The target is the nicotinamidase of Tupanvirus.

Target sequence: MDKIALLVIDMQNDFVSPNGKLFVKDADKIVIPISQLINNYNWGLVVFSQDWHPQKHVSFEIFPPHCVQNTIGADIVSALKFDNIVQTQIKKGYDYWKDSYSAFMDADRVDTGLDQILKSRGIKYIYIVGVAYDYCVYYTAVDGIALGYNVTLLKFLTKSIDPTKENKITDKLTNIGVNIIN

Starting minibinder sequence: MSELAEFIKELAAIMEKFEKSEDYSEENRIAYDILSAIFEKLGKDDDEDDDDGFEDFLERLDDERR

Co-folded model of the target and the binder:
């Protein structure tokens, strides 16, 4: 049986809660659907990525401070915490000097270890959900293609920081071979 | 409408698009299999609050067999 991984991108309190430091519009509305997606299929691996920023970080020049290490804001939302699934966590963006949008690699192209984890499990198919479609979701999908994965993006289970960019981003992803499901 | 009900409705709409598209790529077959499996399980969970729903289904089947 082919093993398929589900990548759940940055579903953290600061992005997902209406009171979060960098609330992504409507991200609270995909929590229950993602929970059902996780719980009602036998995924080979569920990967939770997390922004894990120091108190000062280069991304705070563009965005409000968010997902600061060891704060509730950086925690995965409680409704997506399971203890009965095959899962792993990938923390990213912990270096002051560089942002790490992709779950696979940082800005200097140093891998996070995710590719080795997936390959060691014989995973060739990845499904992507979470936030933000125009940032971490986008860059993770691009890296997944470049690393040779079959990439499916469940766009209806993503939300954008800037929804006006979605068409351009969807065109780019489609052109590189991402299978996008709306 | 609840977020769960919206998700179920959205799954149904997506599966209908796959069925109409006649795109039989391996990627689409895998996606359809995953989403339909989830949809099927969520339909069963919706019925758990009312055991009479299953009995009503069986009664309708008997009526159609006469």
């Amino acid at each position: 049986m082919d093993k398929i991984a589900l990548l759940v991108i940055d579903m953290q309190n600061d992005f997902v809660s209406p009171n979060g430091k960098l609330f992504v519009k409507d991200a609270d509305k995909i929590v229950i659907p993602i929970s059902q997606l996780i719980n009602n299929y036998n995924w080979g691996l569920v990967v939770f990525s997390q922004d894990w920023h120091p108190q000062k970080h280069v991304s705070f020049e563009i965005f409000p401070p968010h997902c600061v290490q060891n704060t509730i804001g950086a925690d995965i939302v409680s409704a997506l915490k399971f203890d009965n699934i095959v899962q792993t966590q990938i923390k990213k963006g912990y270096d002051y000097w560089k942002d790490s949008y992709s779950a696979f690699m940082d800005a200097d192209r140093v891998d996070t270890g995710l590719d080795q984890i997936l390959k060691s499990r014989g995973i060739k198919y990845i499904y992507i959900v979470g936030v933000a479609y125009d940032y971490c979701v986008y860059y993770t999908a691009v890296d997944g293609i470049a690393l040779g994965y079959n990439v499916t993006l469940l766009k209806f289970l993503t939300k954008s920081i800037d929804p006006t960019k979605e068409n351009k981003i969807t065109d780019k992803l489609t052109n590189i071979g991402v299978n996008i499901i709306n | 409408m609840s977020e769960l009900a919206e998700f179920i409705k959205e799954l149904a709409a997506i599966m209908e698009k796959f069925e109409k598209s006649e795109d039989y790529s391996e990627e689409n077959r895998i996606a359809y299999d995953i989403l339909s499996a989830i949809f099927e399980k969520l339909g069963k969970d919706d019925d758990e609050d009312d055991d009479d729903g299953f009995e009503d289904f069986l009664e309708r089947l008997d009526d159609e067999r006469r």

All structures and binding changes described here are computed predictions, not laboratory measurements.

## Mutant 1

Ile34→Val, Leu42→Asn and Glu59→Val together make the binder much less likely to bind, by the model. Val34, in helix 2, still meets the target's Tyr41, Trp43 and Tyr127, but with a smaller side chain. Asn42 replaces packing against target Gln36 with a hydrogen bond, while position 59, in helix 3, has no lasting contact either way. Reduced nonpolar burial may explain the loss.

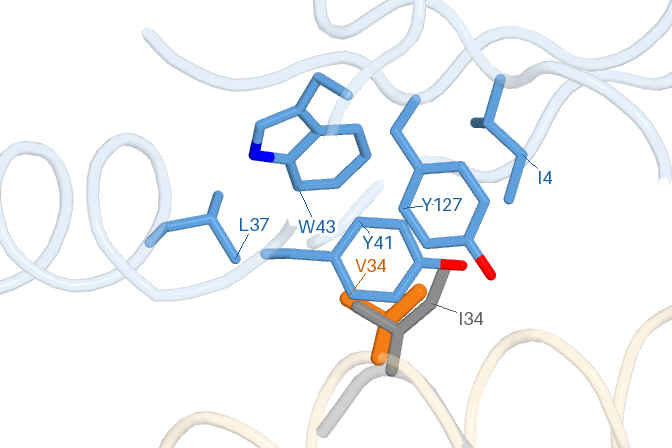
Ile34→Val near target Tyr41, Trp43 and Tyr127, with the old side chain gray, the new one orange and target residues blue. Dashes in these pictures mark polar contacts in a single prediction; the text follows the consensus of the predictions, so the two can differ.

## Mutant 2

Phe7→Ile, Glu27→Lys and Asn28→His bring a large predicted loss, and the binder cannot be placed reliably. In the parent sequence, Phe7 of helix 1 lies against the target's Pro33, Gln36, Phe156 and Leu157, a spread that isoleucine may be unable to cover. Glu27 hydrogen-bonds to target Asn150, and Asn28 only grazes target Asn179.

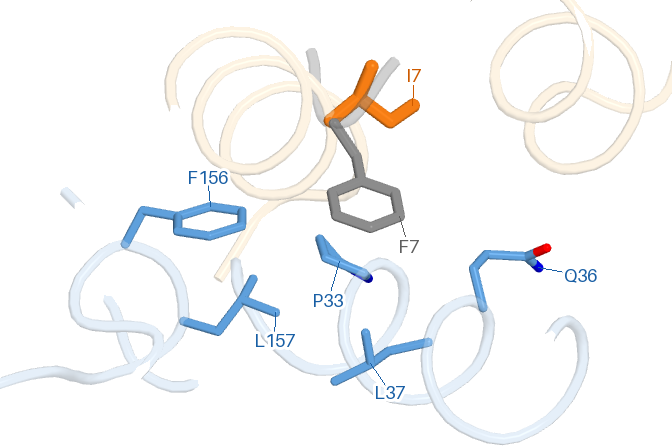
Phe7→Ile, superposed on the parent pose, near target Pro33, Gln36, Phe156 and Leu157.

## Mutant 3

Glu26→Asp, Glu27→Asn and Lys41→Ile are predicted to be severely damaging. The original glutamates hydrogen-bond to target Tyr125 and Asn150, respectively, and Lys41 rests on target Asn40. Shorter or branched replacements might not reach these partners, but the mutant's position is too uncertain to tell.

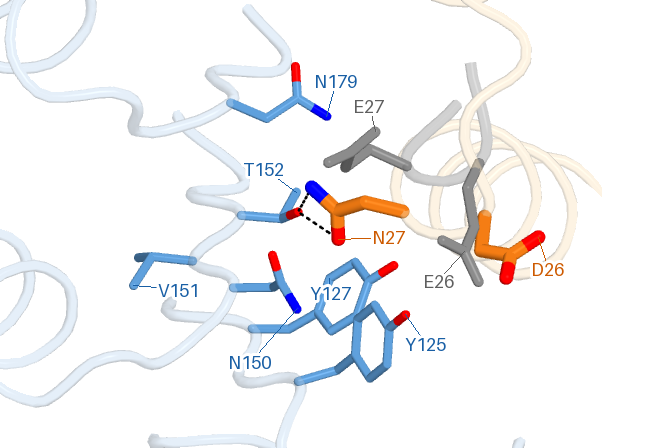
Glu27→Asn and Glu26→Asp near target Tyr125, Tyr127 and Asn150.

## Mutant 4

With Met15→Phe and Ile30→Arg, the design is a far poorer predicted binder, lacking a dependable docked structure. Met15 has no persistent target contact, whereas Ile30 lies against the target's Tyr125 and Tyr127. Added bulk in helix 1 or a charge beside these rings could be responsible; this pairing cannot separate them.

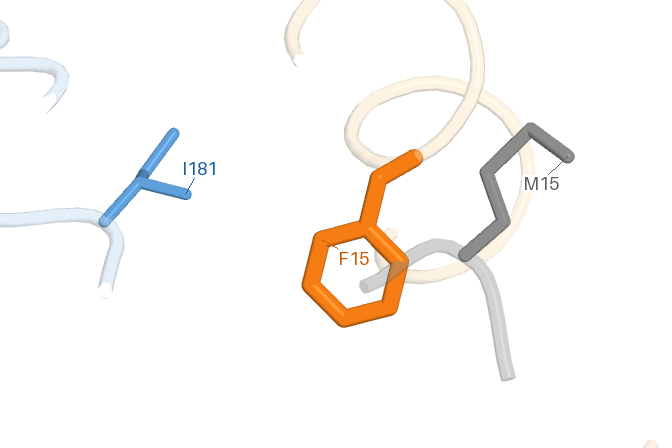
Met15→Phe, superposed on the parent pose, near target Ile181.

## Mutant 5

Glu26→Gln with Asp45→Thr is predicted to be tolerated, and the parent sequence is kept. Gln26 gives up the hydrogen bond to target Tyr125 but also removes a negative charge near target Asp2, so the effects may cancel. Neither residue at position 45 engages the target consistently.

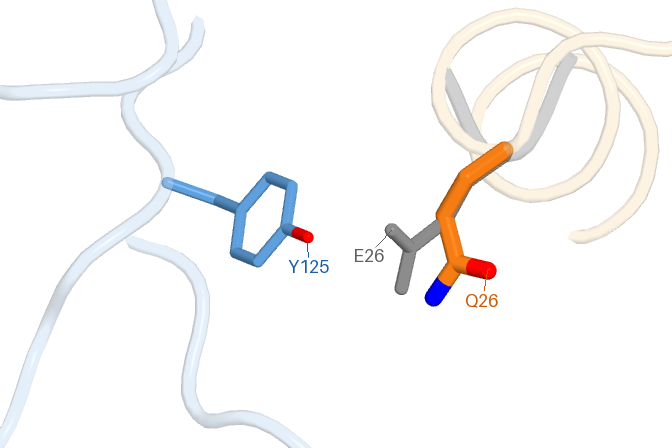
Glu26→Gln beside target Tyr125.

## Mutant 6

Glu10→Arg, Glu27→Met and Asn28→His are expected to reduce affinity sharply, and no credible binding mode emerges. Glu10 rests on target Phe156 in the parent sequence, and arginine reverses its charge. Methionine cannot reproduce Glu27's hydrogen bond to target Asn150. His28 also appears in Mutant 2, but neither mutant isolates it.

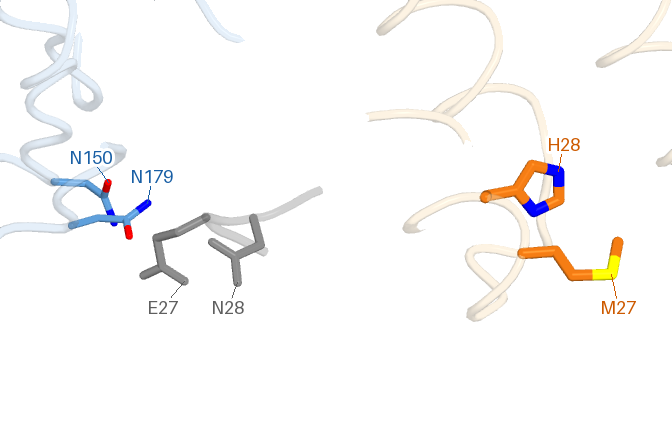
Glu27→Met and Asn28→His, superposed on the parent pose, near target Asn150 and Asn179.

## Mutant 7

A large predicted loss follows Leu11→Ile, Ile34→Gln and Lys41→Arg, with the binder's placement unresolved. Leu11 only brushes target Phe156, and Arg41 preserves the charge of the lysine beside target Asn40. Gln34 is the likeliest cause, since it brings a polar amide to the target's aromatic cluster of Tyr41, Trp43 and Tyr127.

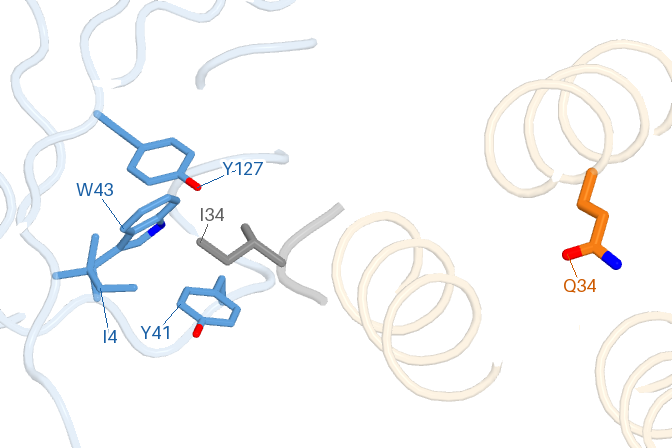
Ile34→Gln, superposed on the parent pose, near target Tyr41, Trp43 and Tyr127.

## Mutant 8

Glu27→Leu and Ala31→Ile leave the design far less likely to bind, by the model, which finds no convincing arrangement. Leucine cannot hydrogen-bond to target Asn150 through its side chain. Ala31 sits close enough for its backbone to hydrogen-bond to target Tyr127, so a bulky isoleucine may push the surfaces apart.

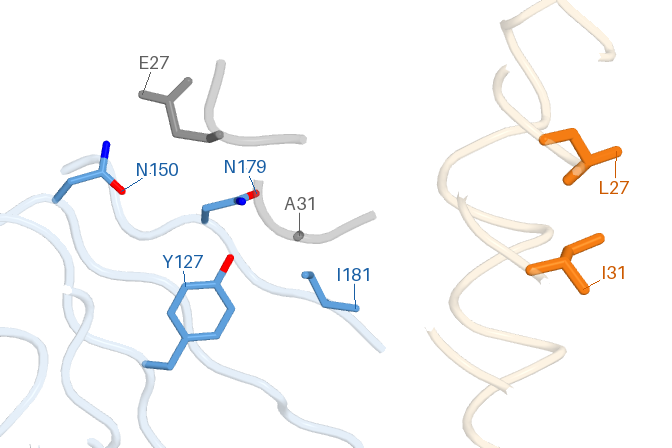
Ala31→Ile and Glu27→Leu, superposed on the parent pose, near target Tyr127, Asn150 and Ile181.

## Mutant 9

Lys17→Arg, Ile38→Val and Asp45→Gln are predicted to be advantageous, and this mutant becomes the parent sequence. Where lysine only skims the target's terminal Asn182, Arg17 hydrogen-bonds to its backbone. Val38 keeps target Asn40 but loses Leu37 and Tyr41, while Gln45 lightly touches Asn40. Binder Ala31 now packs against target Tyr127, and binder Ile14 leaves target Asn182. The new bond or a resettled helix 2 could account for the gain.

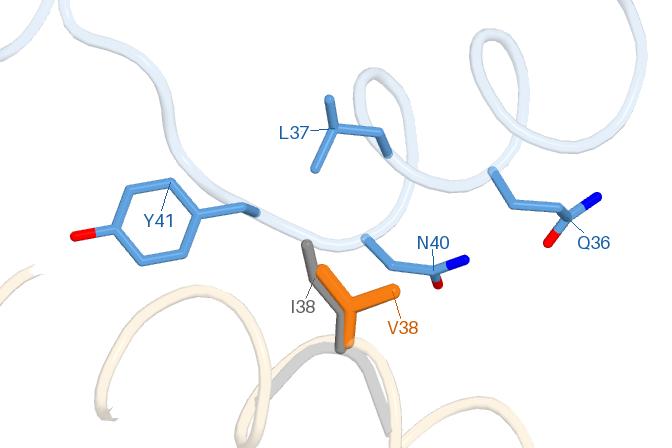
Ile38→Val near target Leu37, Asn40 and Tyr41.

## Mutant 10

Predicted binding is essentially unchanged by Glu10→Gln, Glu27→Ala and Ile30→Arg, which are not carried forward. Gln10 stays on target Phe156. Ala27 trades the bond to target Asn150 for packing against Asn179, so that bond appears dispensable here. Arg30 loses target Tyr127 but reaches Ile4 and both packs against and hydrogen-bonds to Tyr125. Binder Ala37 also settles onto target Tyr41. Arginine can therefore fit at position 30, suggesting that Mutant 4's loss involves Phe15 or the different background.

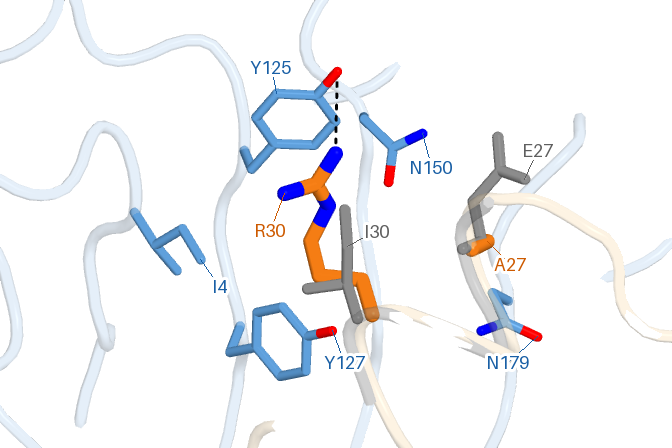
Ile30→Arg and Glu27→Ala near target Ile4, Tyr125, Tyr127, Asn150 and Asn179.

## Mutant 11

Glu10→Gln and Ala37→Glu are expected to enhance affinity, and both enter the parent sequence. Gln10 retains the contact with target Phe156 while shedding a charge. Ala37 scarcely reaches target Asn40 and Tyr41, whereas the longer Glu37 lies against Tyr41, plausibly through its methylene groups. Either mutation may contribute.

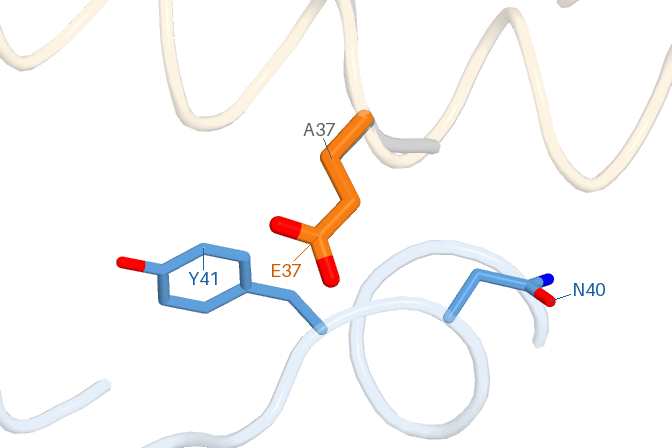
Ala37→Glu near target Asn40 and Tyr41.

## Mutant 12

Phe7→Gly, Arg17→Met and Phe18→Leu yield a much poorer predicted binder. Gly7 retains only a faint touch on target Gln36, Met17 loses the bond to target Asn182, and Leu18 hardly reaches target Ile181, which Phe18 packs against. Binder Glu3, Leu4 and Ile14 also lose packing against target Lys29, Gln36 and Ile181, respectively. Although binder Ala31 gains contact with Ile181, helix 1 appears to loosen along its length.

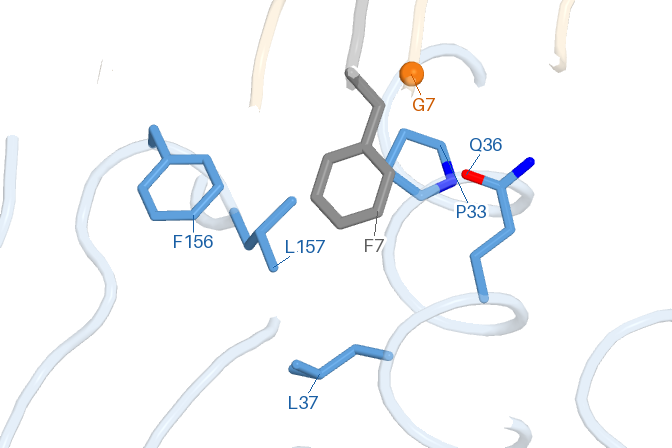
Phe7→Gly near target Pro33, Gln36, Phe156 and Leu157.

## Mutant 13

Glu22→Pro and Lys44→Ala are predicted to be neutral, so the parent sequence stands. Position 22, in a loop, and position 44, in helix 2, form no stable target contacts before or after, which probably explains their tolerance.

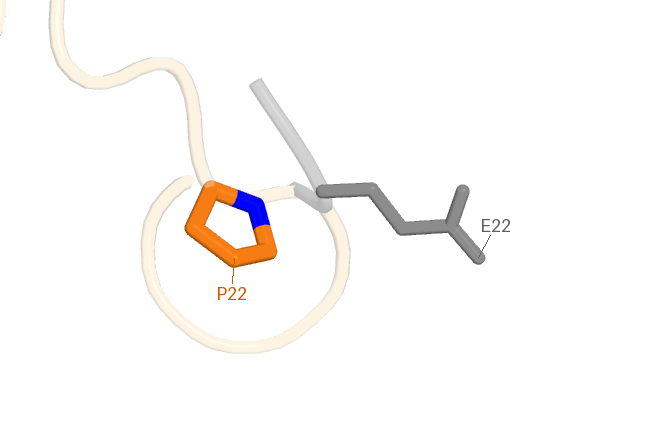
Glu22→Pro, with no target residue close enough to show.

## Mutant 14

The combination of Phe7→Val, Arg17→Thr and Glu37→Met is predicted to be strongly damaging. Val7 holds target Pro33 but loses Gln36, Phe156 and Leu157, and binder Gln10 also leaves Phe156. Thr17 no longer reaches target Asn182. Met37 preserves the packing on target Tyr41, so the loss more likely arises in helix 1.

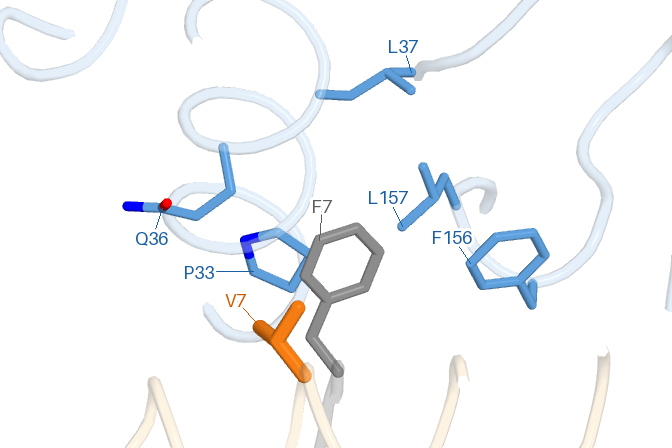
Phe7→Val near target Pro33, Gln36, Phe156 and Leu157.

## Mutant 15

Ile14→Val with Leu42→Asn gives a predicted loss and is not kept. The shorter Val14 retains target Ile181 but loses Phe156, and Asn42 only brushes target Gln36 and Asn40, where leucine packs against Gln36. A new hydrogen bond from binder Gln10 to the backbone of target Asn182 apparently fails to offset the thinner packing.

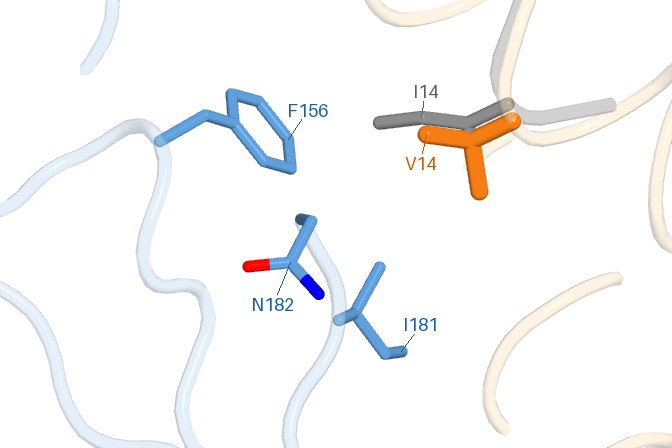
Ile14→Val near target Phe156, Ile181 and Asn182.

## The final design

The best design is Mutant 11, a better predicted binder than the start, with a confidently modelled interface. It carries Glu10→Gln, Lys17→Arg, Ala37→Glu, Ile38→Val and Asp45→Gln.

Final sequence: MSELAEFIKQLAAIMERFEKSEDYSEENRIAYDILSEVFEKLGKQDDEDDDDGFEDFLERLDDERR

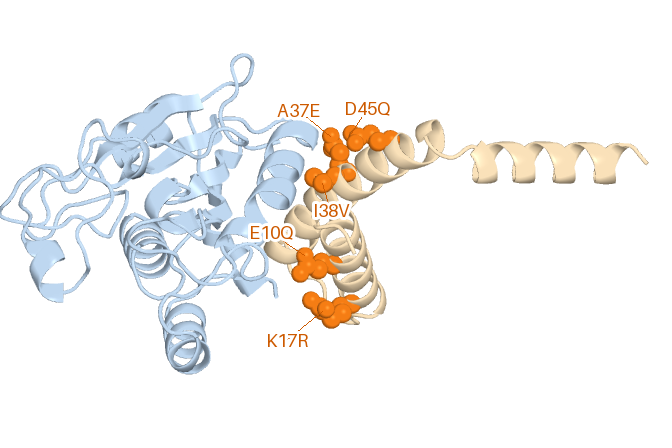
The final complex, with the target pale blue, the binder pale orange and side chains that differ from the start as orange spheres.

## What the target wants

The predictions favor substantial nonpolar side chains at the center of the interface, although every mutant combines changes and individual roles are inferred. On binder helix 1, these are Phe7 against target Pro33, Gln36, Phe156 and Leu157, Ile14 between target Phe156 and Ile181, and Phe18 on Ile181. On helix 2, Ile34 fills the target's patch of Ile4, Tyr41, Trp43 and Tyr127, Leu42 covers target Gln36, and a small Ala31 allows close approach to target Tyr127.

At the edges, the model favors long polar side chains: Arg17 bonding to the backbone of target Asn182, Glu37 lying on target Tyr41, and Gln45, which hydrogen-bonds to target Asn40 in the final complex. Binder positions 26, 27 and 30 accept some substitutions, depending on the accompanying changes. The predictions argue against shrinking binder positions 7, 14, 18 or 34, placing polar residues at 34 or 42, adding bulk at 31, and giving up arginine at 17.